# Side-chain substitutions in a minibinder for a tetratricopeptide repeat protein

The target is a tetratricopeptide repeat protein from Sphingomonas aerolata.

Target sequence: MARRASRDHPDRSARAALDGRRSGADRWRAGARPWLERALAQTPADSKARAEVLEKLGRRAEAVKLVETLRSETPHDRSLAALHARLLITQGQPGRARTVLAQ

Starting binder: MSLKEILEEIIKRVDELEKEYDEKGLSDELLMDKVQDAVNELLEENADAPIEDFIKLALISLFVAESGFKVSEGGADVDEELEKIREYVRSA

The two are predicted to dock like this:
């Protein structure tokens, strides 16, 4: 998981088993997450850009729902199909991903 | 700044930080923190960039954060991660 630590924080040792990935979360939070959230606020609601930002934020169910909507409107868009398949694989549904890529 | 100029500046700062790392013996983790800071500074300075450019820069920031995490875990060679960052930036 991307939340593994680069720094030792005060008070971590007693709770390390549950929060052992906190330093990674701190770097993620300091680095990129606020910028992706700001980008999300500016993306058009029915856009591929929004789906990509949602994917990178880890909001996979929202990204899948949006991609399905977009694909109903543009069913031959290969980049949307690739995004859809990638999301399905990450969600543990590789059979569905294979069907998407075959279309 | 144009996206091209911003991307070139990222490369320049990575090169300067790598030189500092080699010369001063910075820890791998501190080097990656400094790379992250440089990218985030450029993001802040260009917060009004066109949305498509801003998304590319935010994705670069994420890439750097993920590289820093891997280096901090001892799971990645910092020299290799810097080169991956350069290649990612050049392909943007």
């Amino acid at each position: 998981m991307a939340r593994r630590a680069s720094r030792d924080h005060p008070d971590r040792s007693a709770r390390a088993a549950l929060d052992g990935r906190r330093s990674g979360a701190d770097r993620w939070r300091a680095g990129a997450r606020p910028w992706l959230e700001r980008a999300l606020a500016q993306t058009p609601a029915d856009s591929k850009a929004r789906a990509e930002v949602l994917e990178k934020l880890g909001r996979r169910a929202e990204a899948v729902k949006l991609v399905e909507t977009l694909r109903s409107e543009t069913p031959h868009d290969r980049s949307l199909a690739a995004l859809h398949a990638r999301l399905l694989i990450t969600q543990g549904q590789p059979g569905r991903a294979r069907t998407v890529l075959a279309q | 700044m144009s996206l091209k100029e911003i991307l070139e500046e990222i490369i320049k700062r990575v090169d300067e930080l790598e030189k500092e790392y080699d010369e001063k013996g910075l820890s791998d983790e501190l080097l990656m923190d400094k790379v992250q800071d440089a990218v985030n500074e450029l993001l802040e300075e260009n917060a009004d960039a066109p949305i498509e450019d801003f998304i590319k820069l935010a994705l670069i920031s994420l890439f750097v954060a993920e590289s820093g995490f891997k280096v901090s875990e001892g799971g990645a060679d910092v020299d290799e991660e810097l080169e991956k960052i350069r290649e990612y930036v050049r392909s943007a």

All structures and effects on binding described here come from computation, not from experiment.

## Round 1

Q: What does L59->M, in the binder's third helix, do to binding?

A: Predicted binding stays about the same. Neither the starting design nor the variant has a reliable modelled position on the target, so exchanging these similarly sized hydrophobic side chains settles nothing.

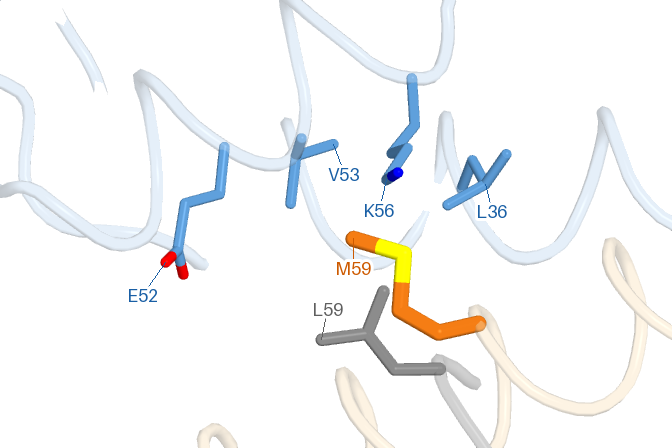
L59->M with target L36, E52, V53 and K56, showing the old side chain in gray, the new in orange and target residues in blue. These views use one predicted model apiece and draw its polar contacts as dashes; some don't hold up in repeat predictions, and the text doesn't count them.

## Round 2

Q: How do I55->Y and A65->W, both in helix 3, fare together?

A: The pair is predicted to weaken binding. Both add aromatic bulk, but the binder's placement remains uncertain, so contacts cannot explain the loss.

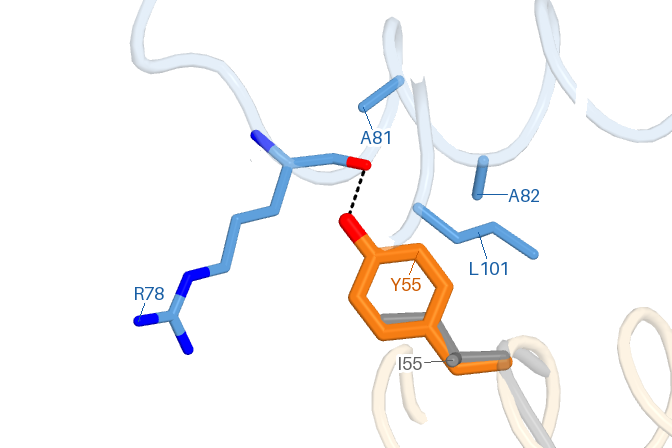
I55->Y near target R78, A81, A82 and L101, with the old binder overlaid on the new pose.

## Round 3

Q: What follows from E44->F in helix 2 with F54->H in helix 3?

A: Binding is predicted to weaken. One substitution trades a charge for a hydrophobic ring, and the other makes a ring more polar. There is no dependable pose to show which matters.

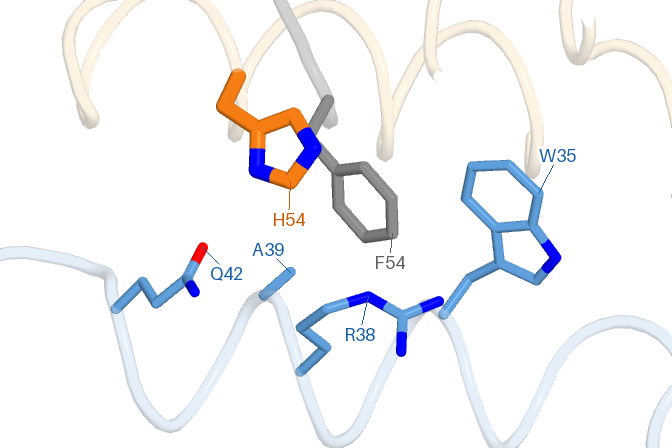
F54->H with target W35, R38, A39 and Q42.

## Round 4

Q: What does I55->Y in helix 3 do alone?

A: It leaves predicted binding essentially unchanged and the pose unresolved. This suggests that the loss in round 2 comes from A65->W, alone or in combination with the tyrosine.

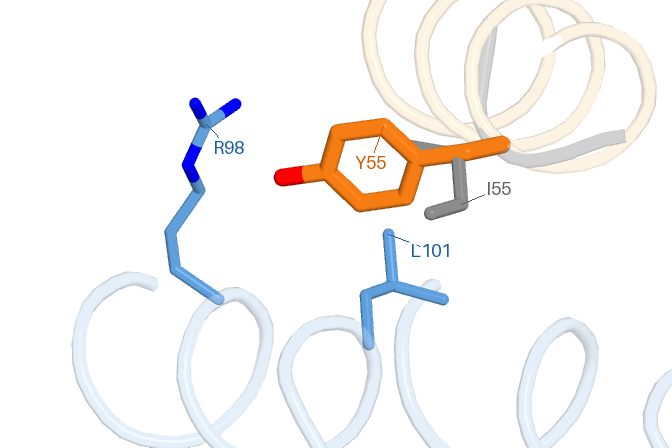
I55->Y near target R98 and L101, with the old binder overlaid on the new pose.

## Round 5

Q: How does the binder respond to N40->L in helix 2 plus F69->Y in helix 3?

A: No real change in binding is predicted. The pair removes a polar amide and adds a ring hydroxyl without producing a trustworthy pose.

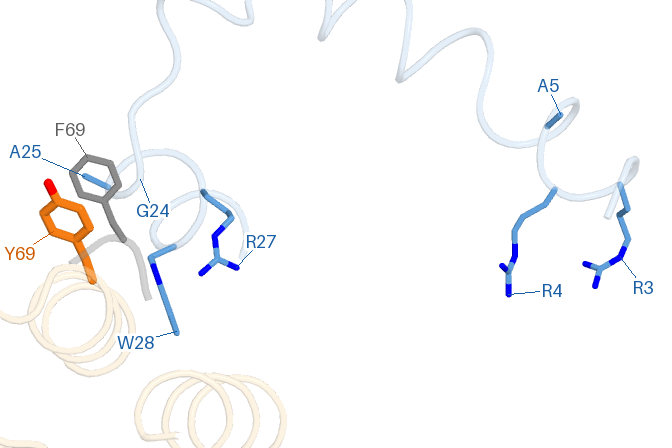
F69->Y with target residues including G24, A25, R27 and W28.

## Round 6

Q: What is the effect of G68->A in helix 3?

A: The added methyl group is predicted to weaken binding. Alanine generally favors helices more than glycine does, and with no settled pose the loss goes unexplained.

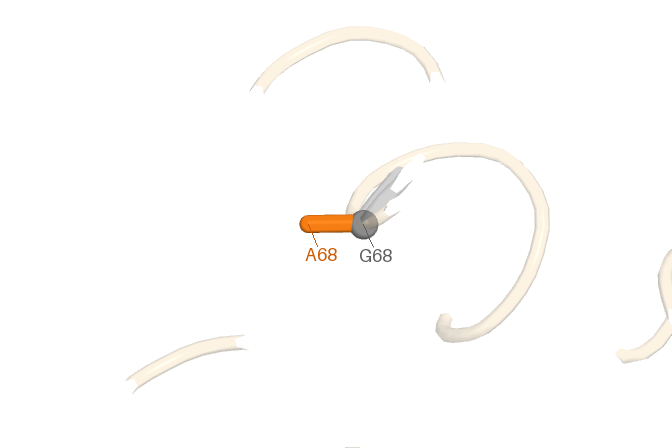
G68->A, with the old binder overlaid on the new pose and no target residue close enough to draw.

## Round 7

Q: What happens with L59->K and S72->T, both in helix 3?

A: Together they are predicted to weaken binding. Lysine puts a charge at a hydrophobic position and threonine adds branching, but there are no reliable contacts to implicate either. The starting design is still the running best.

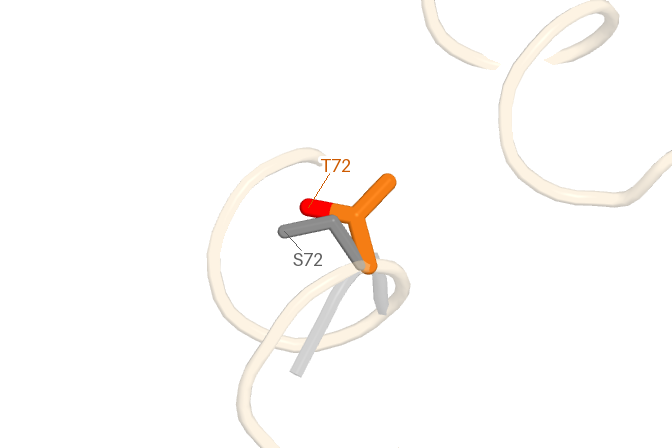
S72->T, with the old binder overlaid on the new pose and no target residue close enough to draw.

## Round 8

Q: How does L59->F in helix 3 fare?

A: It is predicted to strengthen binding greatly. A well-defined pose emerges, with F59 resting against target L36, E52, V53 and K56. The broad, rigid ring probably covers the leucine, the valine and the carbon stems of the charged residues better than leucine or methionine can. This variant becomes the running best.

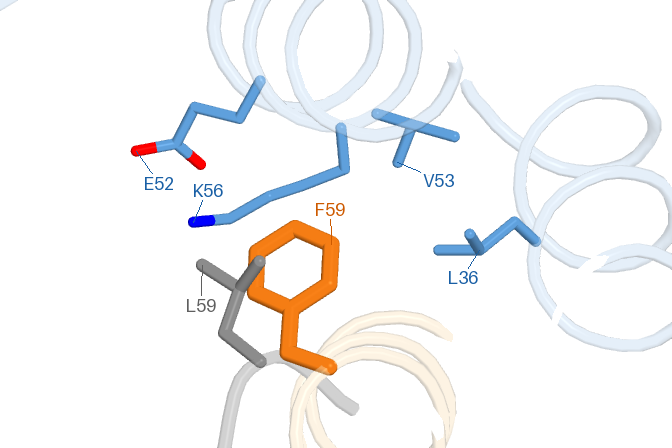
L59->F with target L36, E52, V53 and K56.

## Round 9

Q: What does A47->K, in the loop after helix 2, do?

A: Predicted binding hardly moves. Where alanine only grazes target R38, K47 lies against it and forms a hydrogen bond involving the backbone. The pose shifts, and binder D48 gains a salt bridge to R38. These extra contacts bring no net benefit, so the substitution is not kept.

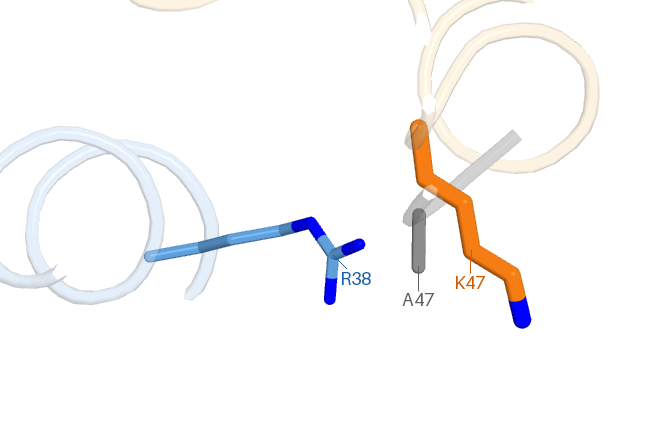
A47->K with target R38.

## Round 10

Q: What comes of N40->F in helix 2?

A: It is predicted to weaken binding sharply. N40 lies against target W35 and hydrogen-bonds to both W35 and the backbone of G31. Phenylalanine's side chain can form neither bond, and in a shifted pose it meets target A82, A85 and R86 instead. Binder I51 also loses target A39, and binder S61 loses target A32. Since leucine is tolerated in round 5, albeit in a pair and without a settled pose, ring bulk may matter as well as lost polarity.

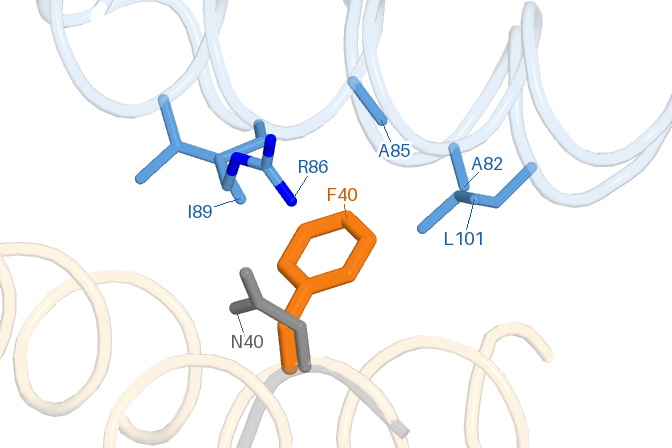
N40->F near target A82, A85, R86, I89 and L101, with the old binder overlaid on the new pose.

## Round 11

Q: How do A65->L in helix 3 and D77->P in the following loop fare?

A: The pair is predicted to weaken binding severely, and the pose becomes uncertain. A65 sits just within reach of target W28, R29 and A32, while D77 has no stable target contact. Leucine may crowd a tight space, as tryptophan might in round 2, but proline could also distort the loop.

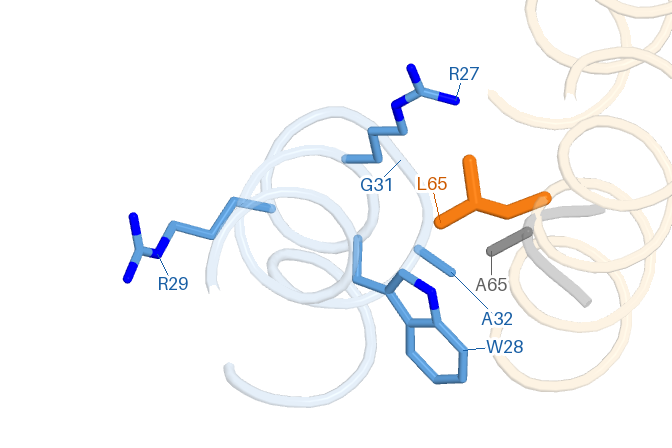
A65->L with target R27, W28, R29, G31 and A32.

## Round 12

Q: What does L62->Q in helix 3 do?

A: Binding is predicted to weaken greatly. L62 nestles against target A32, L36 and K56, whereas glutamine keeps A32 and L36 but loses K56. Binder I55 gains target T43, and binder I51 loses target A39. The likely cost is a polar amide on the hydrophobic patch shared with binder F59.

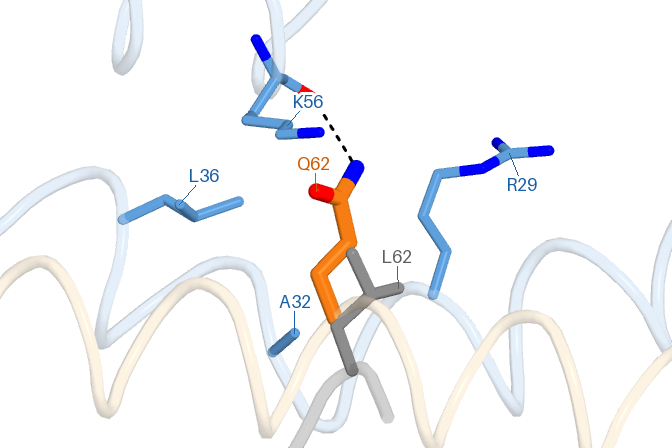
L62->Q with target R29, A32, L36 and K56.

## Round 13

Q: What results from D22->E in helix 1 with Q36->D in helix 2?

A: Predicted binding is about level with the running best, which stays in place. Position 22 has no lasting target contact either way. Q36 brushes target W28 and G31, and the shorter aspartate brushes only W28.

Binder I55 gains target T43, while binder D33 loses its salt bridge to target R27. Binder N40 loses its hydrogen bond to target G31 and its packing against W35. These interactions may therefore be dispensable, or their loss offset.

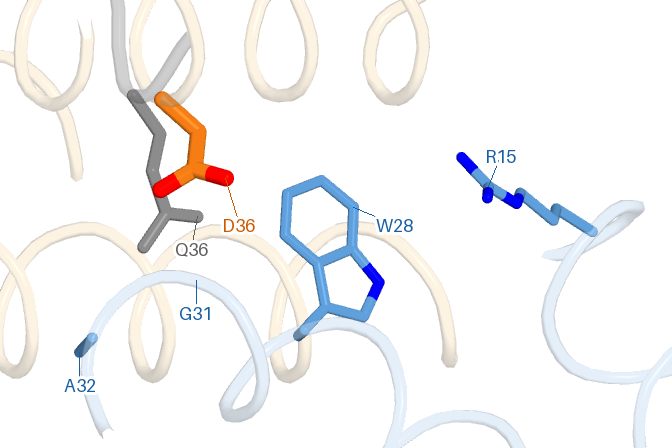
Q36->D with target R15, W28, G31 and A32.

## Round 14

Q: How does the binder respond to L43->A in helix 2 plus S72->N in helix 3?

A: These substitutions are predicted to weaken binding substantially. A43 still touches target W35, though with less side chain than leucine offers. S72 contacts and hydrogen-bonds to target W28, whereas N72 finds no steady partner.

The pose shifts, so W28 meets binder L62 and E66 in place of M32 and D33, and D33 loses its salt bridge to target R27. Disturbed packing around the target's tryptophans is a plausible cause, but neither substitution is tested alone.

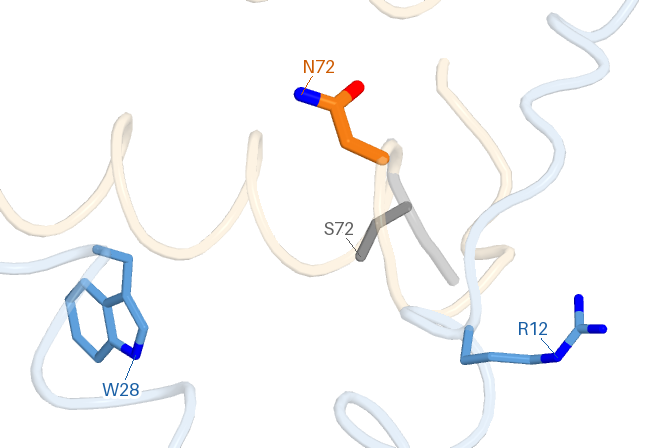
S72->N with target R12 and W28.

## Round 15

Q: What is the effect of Y21->Q in helix 1?

A: It makes little difference to predicted binding and is not kept. Neither side chain touches the target consistently, which probably explains the tolerance.

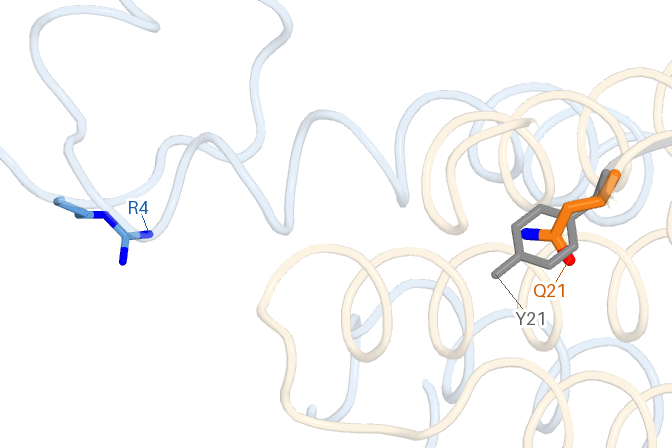
Y21->Q with target R4.

## Round 16

Q: What happens with F59->R in helix 3?

A: Arginine is predicted to weaken binding drastically. The ring's packing against target L36, E52, V53 and K56 gives way to an unresolved pose. Although E52 could offer a salt bridge, a positive charge probably suits the hydrophobic surface and nearby K56 poorly, consistent with the lysine-containing pair in round 7.

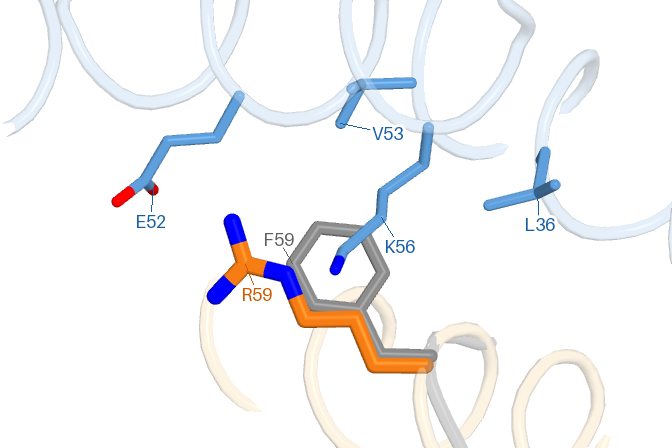
F59->R with target L36, E52, V53 and K56, the variant overlaid on the earlier design's pose.

## Round 17

Q: How do D33->S in helix 2 and F69->V in helix 3 fare together?

A: They are predicted to strengthen binding, and both enter the running best. S33 hydrogen-bonds to target R27, replacing aspartate's salt bridge, and no longer lies against W28. V69 keeps phenylalanine's contacts with target A25 and W28 but gives up G24.

Binder Q36 now rests against W28 and hydrogen-bonds to its backbone, while binder S72 loses its hydrogen bond to W28. The smaller side chains may let the helices settle better around this tryptophan, though neither can be credited separately.

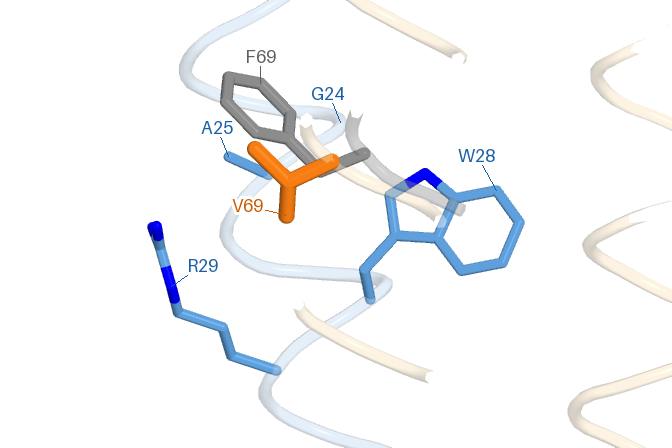
F69->V with target G24, A25, W28 and R29.

## What this target wants from a binder

The best design overall carries L59->F, D33->S and F69->V. It has a confidently modelled interface and is predicted to bind far more strongly than the starting design.

Final binder: MSLKEILEEIIKRVDELEKEYDEKGLSDELLMSKVQDAVNELLEENADAPIEDFIKLAFISLFVAESGVKVSEGGADVDEELEKIREYVRSA

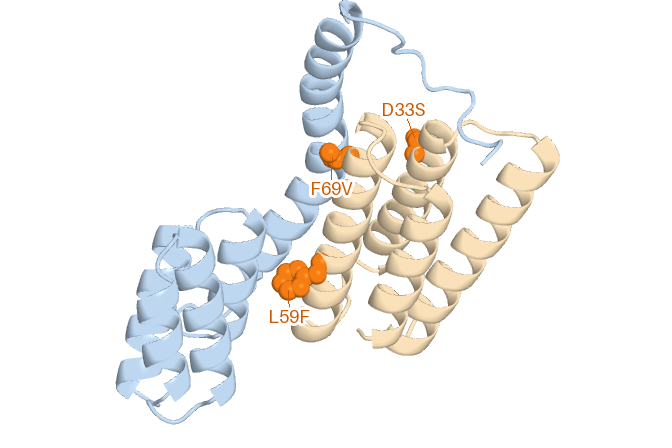
The final complex, with the target in pale blue, the binder in pale orange and side chains that differ from the start as orange spheres.

The predictions favor an interface carried by binder helices 2 and 3. The clearest preferences are an aromatic ring at binder position 59 and a hydrophobic leucine at 62, together covering the patch around target L36 and K56. Binder I51, F54, I55 and A58 extend this nonpolar face over target W35, A39 and V53.

At target W35, the predictions favor keeping binder N40, a compact amide that hydrogen-bonds, and probably L43. Around target W28, they favor small side chains, namely binder S33, A65, V69 and S72, alongside M32 and Q36, although that evidence comes from paired substitutions. Binder E66 and D79 form modelled salt bridges to target R29 and R3, but their value is untested.

The predictions argue against positive charge at binder position 59, a polar amide at 62, a bulky ring at 40 and, more tentatively, larger side chains at 65. Additional contacts with target R38 and the substitutions tried in helix 1 bring no predicted gain.